The binder in this study covered a largely hydrophobic surface of an RCK C-terminal domain-containing protein, where a helix lies beside several strands and their loops, with charged residues around the rim. It was a 91-residue helical minibinder, touching the target through helices 1, 3 and 4.

Target: MRVRVEQTPLPGIGVRHDLVTNSGRTVGVVSHRNGRRDLVLYDVDDPDACLASIPLTDDEAAALADVLGASLMLGQLAGLRQQAAGLLTEQIAIPAGSMFVGRRMGDARARTRTGASIVAVLRDREVIASPGPSFVFEANDVVVVVGTRQGLDGVTAILAGDIGD

Starting binder: SAERRRRQRAQVRTAVNNGLDQLDGDGPDYREVREFLREAGRVLTNPESTFRDKFEVLQRLEAEVEKFAGNPDIAIILQSVAVVATLANSQ

Structure prediction before any mutation:
């Protein structure tokens, strides 16, 4: 379901964009012609009565948008972890003594051997998405893997050296 | 930053193309999923897409994983793309 955002020209001032929340409250942003913007909150019983008007700099508006967006993405990722019968998404650390440290991801043949897919690598607090078969593993890498429980266990075993080449 | 967003779009494009390459079956389910994935990829990699546009496509991608839960080959490909796209947009 998509919330409707209304746009209202404000002659001589700028434009207002607003929406009505599920609880019935109107929240909006007034964008002035001079580049200023105000975050506005209106009374539930009187949508013309402004309860709060908070001026935002460009940086503050960008930061607020980032916070809201990050919250939504975390929720989406959590839902994917619990989605589809039999499919899981897990983080698997490459063991310190793994024979795959310094080797290519393609050499593990994870998808072929287990059915599971390595979709990202976490390294030095960064996400390396969609690594190709020539990607070289390093110590302390954490792989993000999608697959069945059996497939994920297989990847763990491969990276630990419990299953031969 | 603009460079980070360009990198995010490139990561998603790679994941979508990899998923399309793996979807090599000939049945109507495979055709439907390839068409969906192409559309999803266009929205997710379009610099003109709003955050709302991209979030809605990610929600549809999650729903497609569930729709095809009975076909593990399709479901794992879709979930792999969904996870990458969500991670890329969370950077």
């Amino acid at each position: 379901m998509r919330v409707r955002v209304e746009q209202t020209p404000l002659p001589g001032i700028g434009v207002r964009h607003d929406l009505v929340t599920n609880s019935g409250r109107t929240v909006g942003v007034v964008s002035h012609r001079n580049g200023r913007r105000d975050l506005v909150l209106y009374d539930v019983d009187d949508p013309d009565a402004c309860l709060a008007s908070i001026p935002l700099t460009d940086d503050e508006a960008a930061a607020l948008a980032d916070v809201l967006g990050a919250s939504l993405m975390l929720g989406q990722l959590a839902g994917l972890r619990q989605q589809a019968a039999g499919l899981l998404t897990e983080q698997i650390a490459i063991p310190a003594g793994s024979m795959f440290v310094g080797r290519r991801m393609g050499d593990a043949r994870a998808r072929t051997r287990t059915g599971a897919s390595i979709v990202a690598v976490l390294r030095d607090r960064e996400v390396i998405a969609s690594p190709g078969p020539s990607f070289v593993f390093e110590a302390n890498d954490v792989v993000v893997v999608v697959g069945t429980r059996q497939g994920l266990d297989g990847v763990t075993a491969i990276l630990a050296g419990d299953i031969g080449d | 930053s603009a460079e980070r967003r360009r990198r995010q779009r490139a990561q998603v494009r790679t994941a979508v193309n990899n998923g399309l390459d793996q979807l090599d079956g000939d049945g109507p389910d495979y055709r439907e999923v390839r068409e969906f994935l192409r559309e999803a990829g266009r929205v997710l990699t379009n610099p003109e897409s709003t955050f709302r546009d991209k979030f809605e496509v990610l929600q549809r991608l999650e729903a497609e994983v569930e729709k095809f839960a009975g076909n593990p080959d399709i479901a794992i490909i879709l979930q792999s793309v969904a996870v990458v796209a969500t991670l890329a947009n969370s950077q």

Every structure and every effect on binding described here was predicted by computer, and none was measured. Each candidate was built on the template, the best design up to that point, and compared with it. Edits always refer to binder residues.

## Candidate 1: R5H and T14K

In helix 1, R5 had no steady contact, while T14 rested on the target's loop residue S130. The candidate ranked higher and became the template. H5 made no steady contact either, but K14 added a hydrogen bond to the S130 backbone, suggesting that lysine's reach helped.

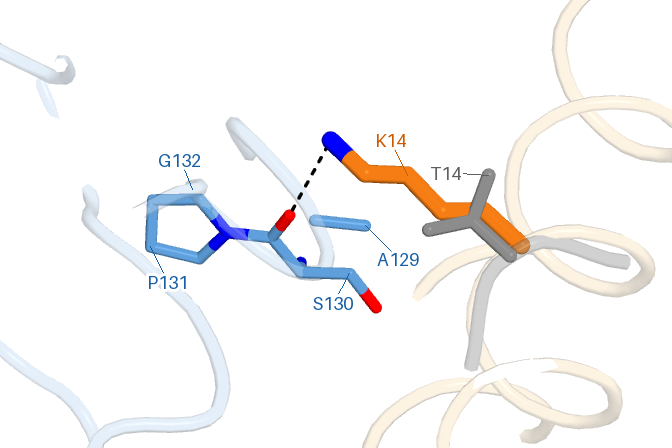
T14K near target A129 and S130, with the old side chain gray, the new one orange and target residues blue. Each close-up shows one of several predicted models, with close polar atoms joined by dashes; the text follows the consensus of the predictions, so the two can differ.

## Candidate 2: Q79V and S80A

In helix 4, Q79 packed against target L87 and V146 and hydrogen-bonded to T89 and the L80 backbone. Its neighbor S80 only grazed target S117, V119 and V146. The calculation disfavored the pair. A80 settled onto V119 and V79 kept the packing, but the lost hydrogen bonds may have outweighed the gain.

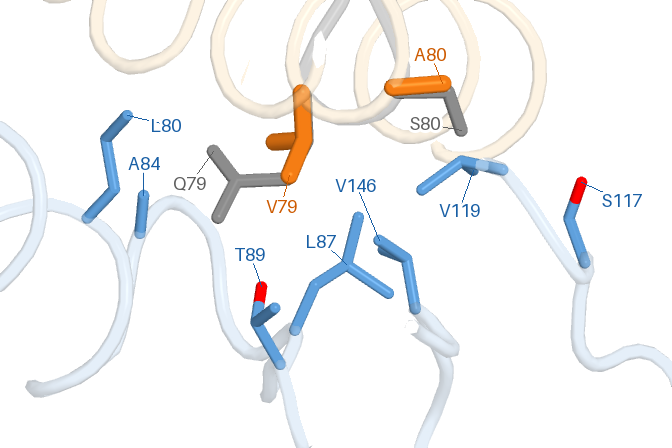
Q79V and S80A among target L80, L87, T89, V119 and V146.

## Candidate 3: A15E and N18Y

Both original helix 1 residues lightly brushed target S130. Replacing them was expected to reduce affinity. E15 hydrogen-bonded to S130, but Y18 found no steady partner, and helix 3 lost contacts with target R2, L72 and the Q76 backbone, possibly offsetting the new bond.

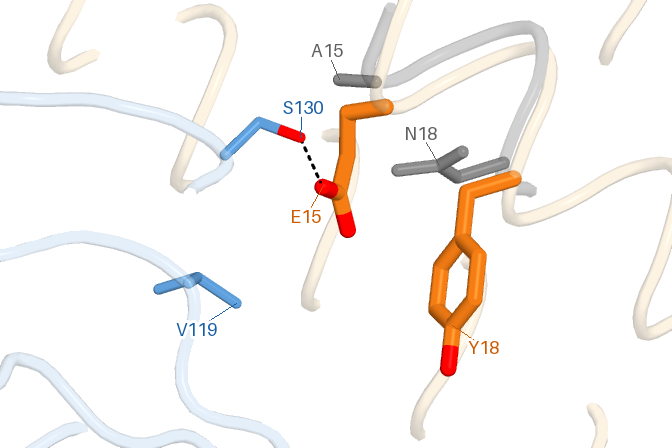
A15E and N18Y with target V119 and S130.

## Candidate 4: R52K and Q79H

R52, in helix 3, lay against target R2 despite their like charges and hydrogen-bonded to the V3 backbone. Q79 still bonded to target T89 and L80. This candidate ranked lower. H79 kept only the T89 bond, and K52 lost steady contact altogether, perhaps because lysine lacks arginine's flat, stackable tip.

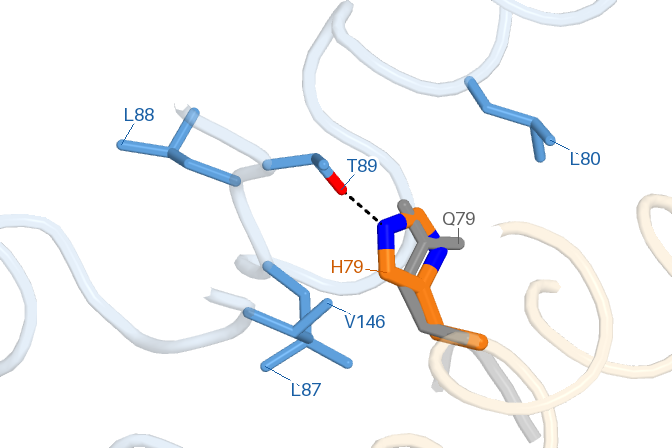
Q79H beside target L80, L87, T89 and V146.

## Candidate 5: K14A and E66K

K14 held the target's S130 backbone, and E66, in helix 3, touched target A84. The edits were disfavored by the calculation. A14 hardly reached S130, and K66 shifted to target Q83. The missing hydrogen bond was a plausible cause, though the charge reversal could also have mattered.

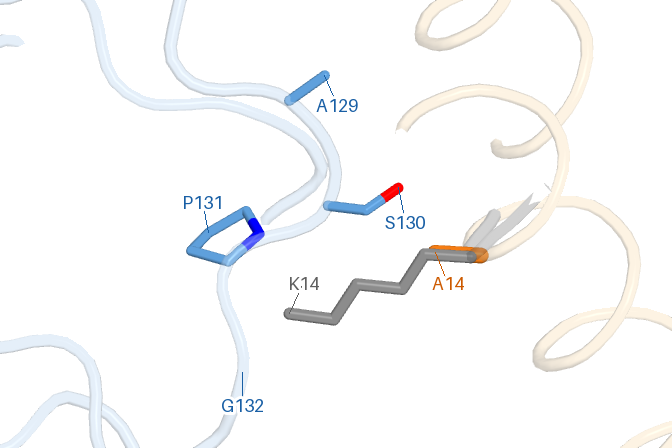
K14A next to target A129 and S130.

## Candidate 6: S80A and T86Y

S80 skimmed the target's strands, while T86, further along helix 4, packed on M73, Q76 and L77 of the target helix. Together, the edits were expected to enhance affinity greatly, and both entered the template. A80 packed on V119, and Y86 kept threonine's partners while extending to target L80. The ring probably covered this hydrophobic stretch more fully, even though helix 3 gave up its hydrogen bonds to Q76.

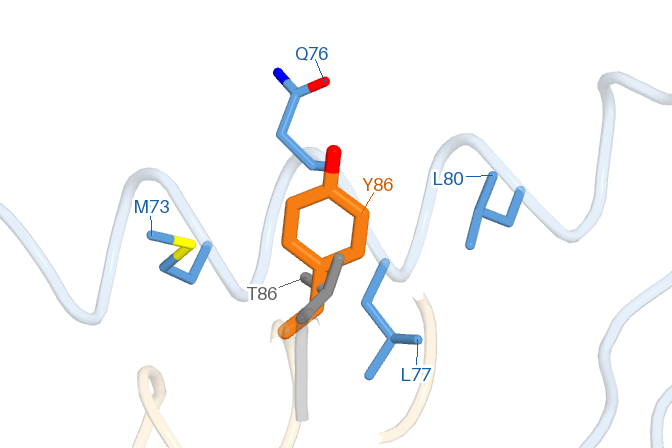
T86Y against target M73, Q76, L77 and L80.

## Candidate 7: A80N and L87V

A80 sat on target V119, and the binder's L87 contacted target L77, V127 and V144. The candidate ranked below the template. N80 gained a hydrogen bond to target S117, while the shorter V87 traded V144 for A120. Valine may have filled the hydrophobic site less well, and it is also a poorer helix former.

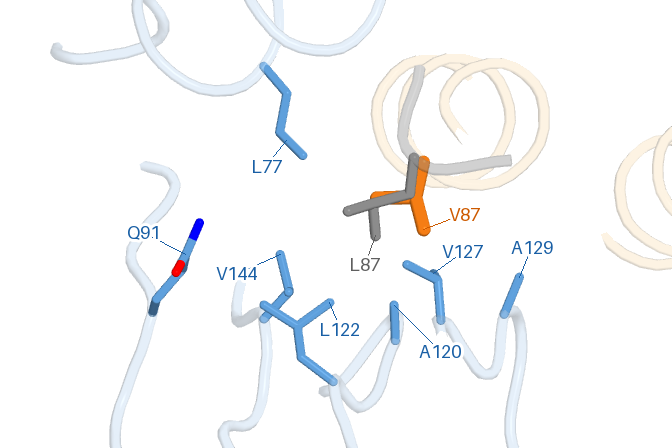
L87V among target L77, A120, V127 and V144.

## Candidate 8: F55Y and Y86T

F55, in helix 3, touched target L72 and Q76, and Y86 spanned the target helix from M73 to L80. The calculation strongly disfavored this pair. Y55 retained only L72, and T86 fell short of L80. Since A80 was still present, the result supported the idea that tyrosine 86 had driven much of the earlier gain, although F55Y clouded the comparison.

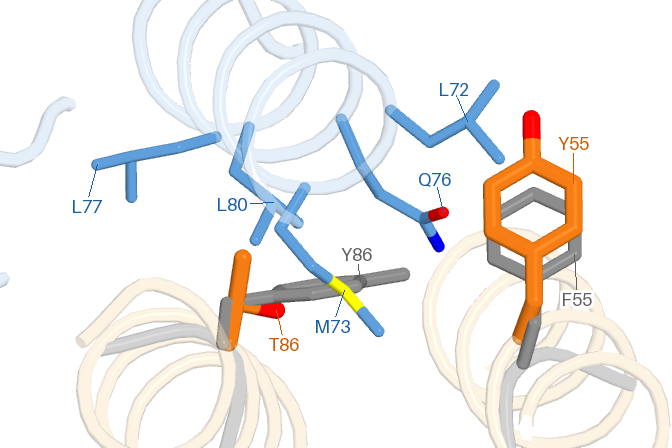
Y86T and F55Y along target L72, M73, Q76, L77 and L80.

## Candidate 9: L58M and L87E

L58, in helix 3, packed on target M73, and binder L87 occupied the site formed by L77, V127 and V144. This candidate ranked far lower, and the binder could not be placed on the target with confidence. Glutamate was the likelier cause, because burying a charge among hydrocarbon side chains is costly.

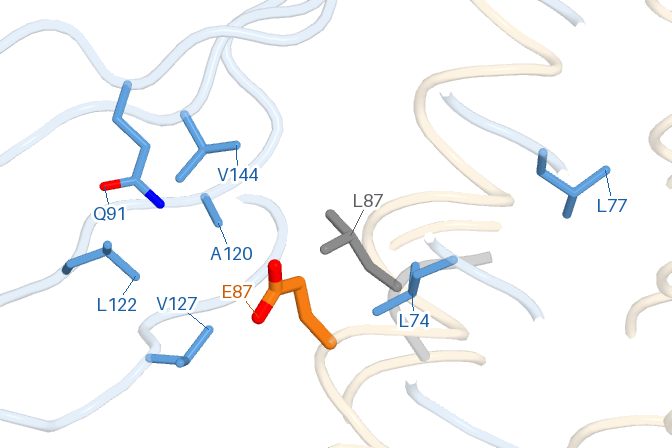
L87E with target L77, V127 and V144.

## Candidate 10: L58M and Q91V

L58 leaned on target M73, and the binder's terminal Q91 touched target V127. The combination was expected to reduce affinity. V91 moved to target R125, and binder Q11 and R52 lost hydrogen bonds to the target backbone, which may explain the decline. M58 stayed on M73, further implicating L87E in the previous result.

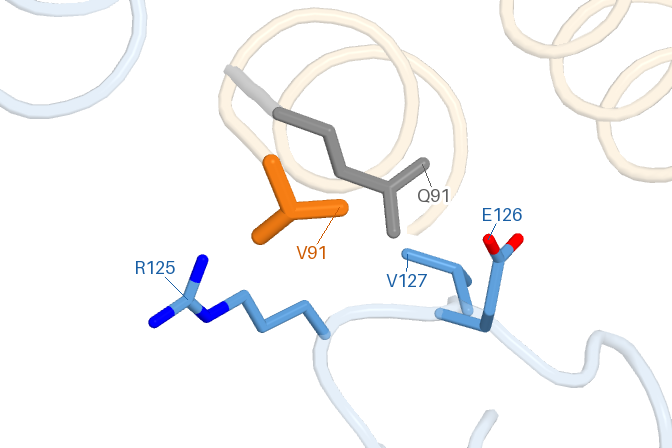
Q91V near target R125, E126 and V127.

## Candidate 11: A69F and Y86F

A69, in the loop before helix 4, touched target A85, while Y86 lay across the target helix. The calculation heavily disfavored the candidate. F69 added target A84, but F86 lost L80, and binder R52 and E56 let go of target R2 and V3. Either a bulkier loop or the missing hydroxyl could have shifted the fit.

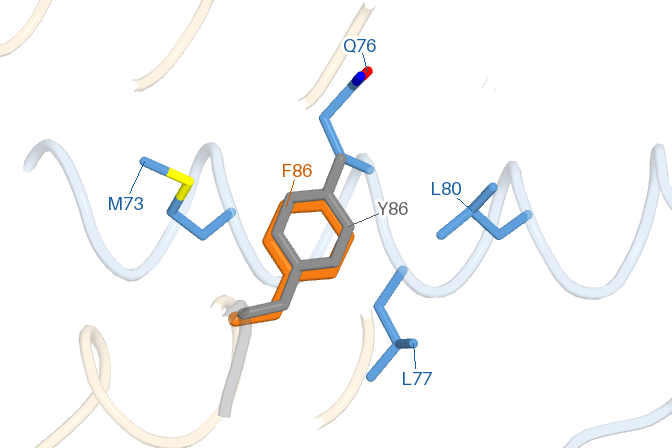
Y86F facing target M73, Q76, L77 and L80.

## Candidate 12: N89R and Q91R

At the binder's C-terminal end, N89 touched target M73 and Q91 touched V127. A large drop in affinity was predicted. Both arginines kept those partners, and R91 added target L122, so the local packing offered no explanation. Extra positive charge near target R125, or binder R52 slipping off R2 and V3, might have contributed.

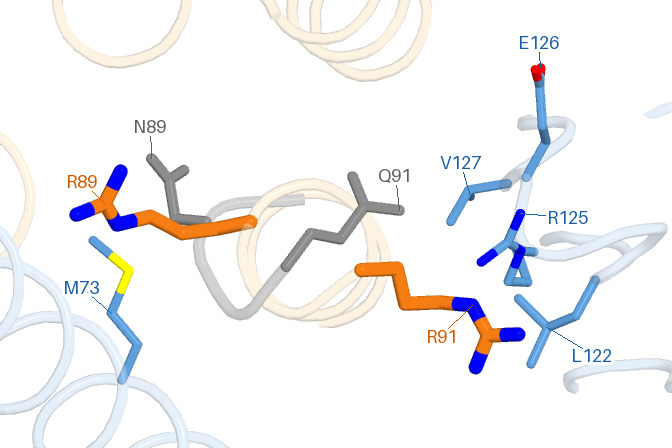
Q91R and N89R with target M73, L122, R125 and V127.

## Candidate 13: Q79V and N89Y

By now Q79 packed on target L80, L87 and V146 without its original hydrogen bonds, and N89 rested on M73. The calculation favored the pair, and both edits joined the template. V79 kept L87 and V146, Y89 lay on M73, and binder V65 and I76 gained packing. Q79V had been part of a lower-ranked candidate earlier, but here it had no hydrogen bonds to sacrifice. Aromatic rings also suit methionine, so either edit could have supplied the gain.

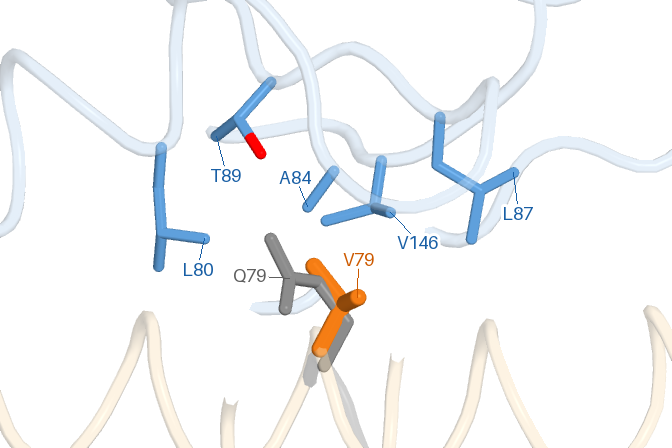
Q79V beside target L80, L87, T89 and V146.

## Candidate 14: E62K and Y86F

E62, in helix 3, touched target L80, which Y86 also reached along with M73, Q76 and L77. The candidate ranked lower. K62 stayed on L80, but F86 held only L77. Phenylalanine again covered less than tyrosine, hinting that the hydroxyl helped seat the ring, though the edit was never tested alone.

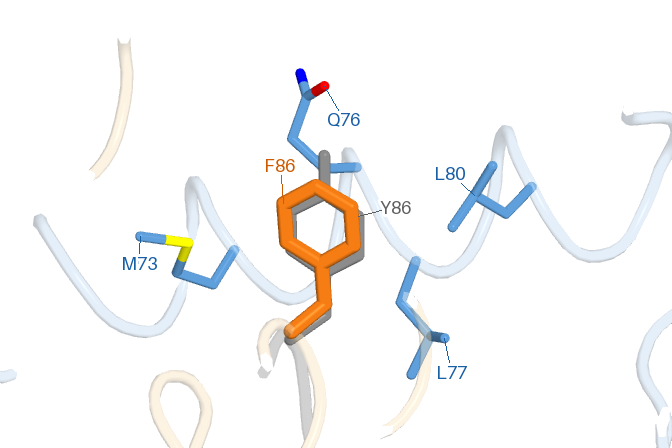
Y86F alongside target M73, Q76, L77 and L80.

## Candidate 15: F51L and A69P

F51, in helix 3, covered target G69 and M73, and A69 touched target A85. These edits were expected to reduce affinity sharply. L51 kept both partners, but P69 made no steady contact, and binder E66 also lost A85. Proline may have reshaped the loop, while leucine offered a less flat face to the glycine.

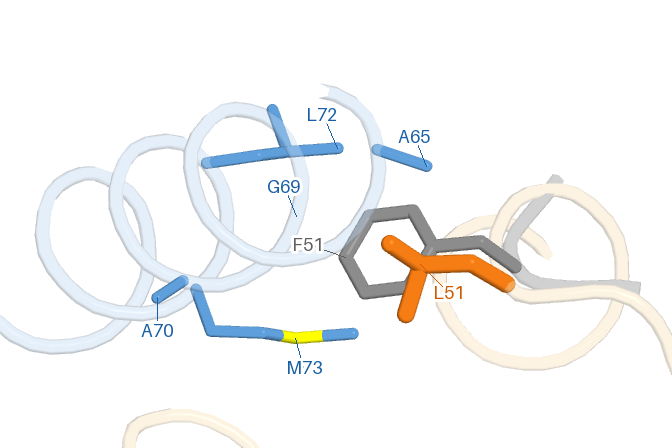
F51L over target G69 and M73.

## Candidate 16: F51Q and Y86R

Both F51 and Y86 packed on target M73, with F51 also covering G69 and Y86 reaching Q76, L77 and L80. The result ranked far below the template. Q51 kept only G69, and R86 lay on target L74 and L77, close to the like-charged R81. Polar side chains probably made poor substitutes for rings on this greasy helix.

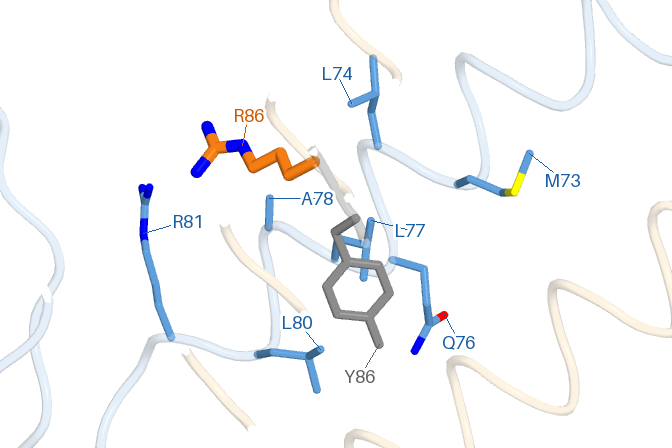
Y86R near target L74, L77 and R81.

## Candidate 17: R7V and S90D

R7, in helix 1, had no steady partner, while S90, at the end of helix 4, nestled against target M73 and L74. The pair was strongly disfavored by the calculation. V7 also stayed out of contact, D90 kept only L74, and the salt bridge from binder R4 to target D66 disappeared. A carboxylate likely sat poorly against these nonpolar residues.

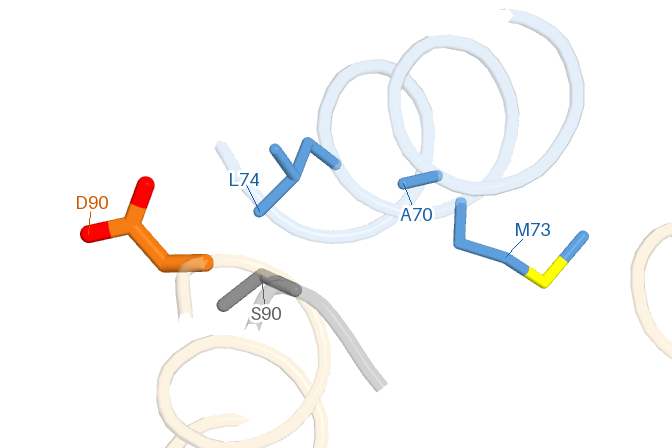
S90D beside target A70, M73 and L74.

## Candidate 18: Q22M and S90R

Q22, in helix 1, made only glancing contact with target R111, and S90 touched M73 and L74. This candidate ranked lower. M22 packed on R111, but R90 scarcely reached L74, and the salt bridge to target D66 was lost again. With either charge faring poorly at position 90, a small neutral residue seemed the better fit.

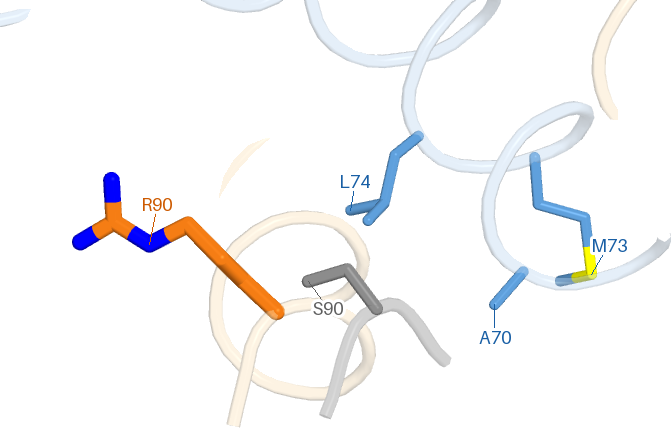
S90R beside target A70, M73 and L74.

## What the target wants

The best design was candidate 13, carrying R5H, T14K, Q79V, S80A, T86Y and N89Y. It ranked far higher than the starting binder, with a confidently predicted interface.

Final binder: SAERHRRQRAQVRKAVNNGLDQLDGDGPDYREVREFLREAGRVLTNPESTFRDKFEVLQRLEAEVEKFAGNPDIAIILVAVAVVAYLAYSQ

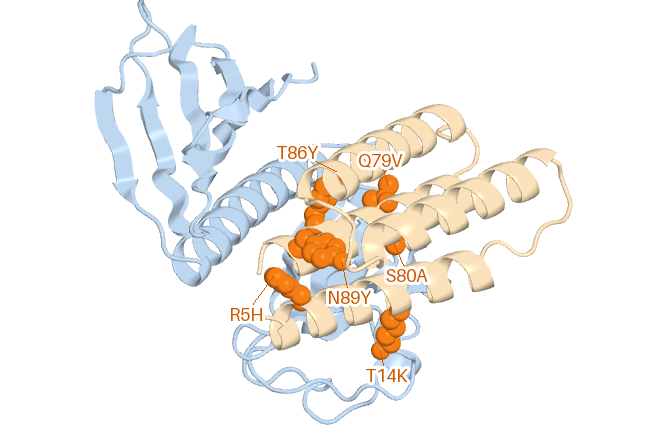
The final complex, with the target pale blue, the binder pale orange and side chains that differ from the start as orange spheres.

Because edits came in pairs, preferences at single positions remain inferences. The predictions favored broad hydrophobic coverage of the target helix from G69 to L80, above all by tyrosine at binder position 86, supported by F51, F55, L58 and Y89. Against the target's strands, they favored leucine at binder position 87 and compact nonpolar residues at 79 and 80, alongside the unchanged I76, V83 and V84.

Polar contacts belonged at the rim. There, binder K14 and Q11 bonded to the backbone around target V127 to S130, R52 and E56 engaged target R2 and V3, and R4 and H5 met target D66.

The calculation disfavored designs with charges at binder positions 86, 87, 89 or 90, a smaller residue at 51, 86 or 87, or phenylalanine or proline at loop position 69. A new hydrogen bond was not enough when packing was lost elsewhere, so the predictions favored filling the hydrophobic center while keeping the polar anchors around it.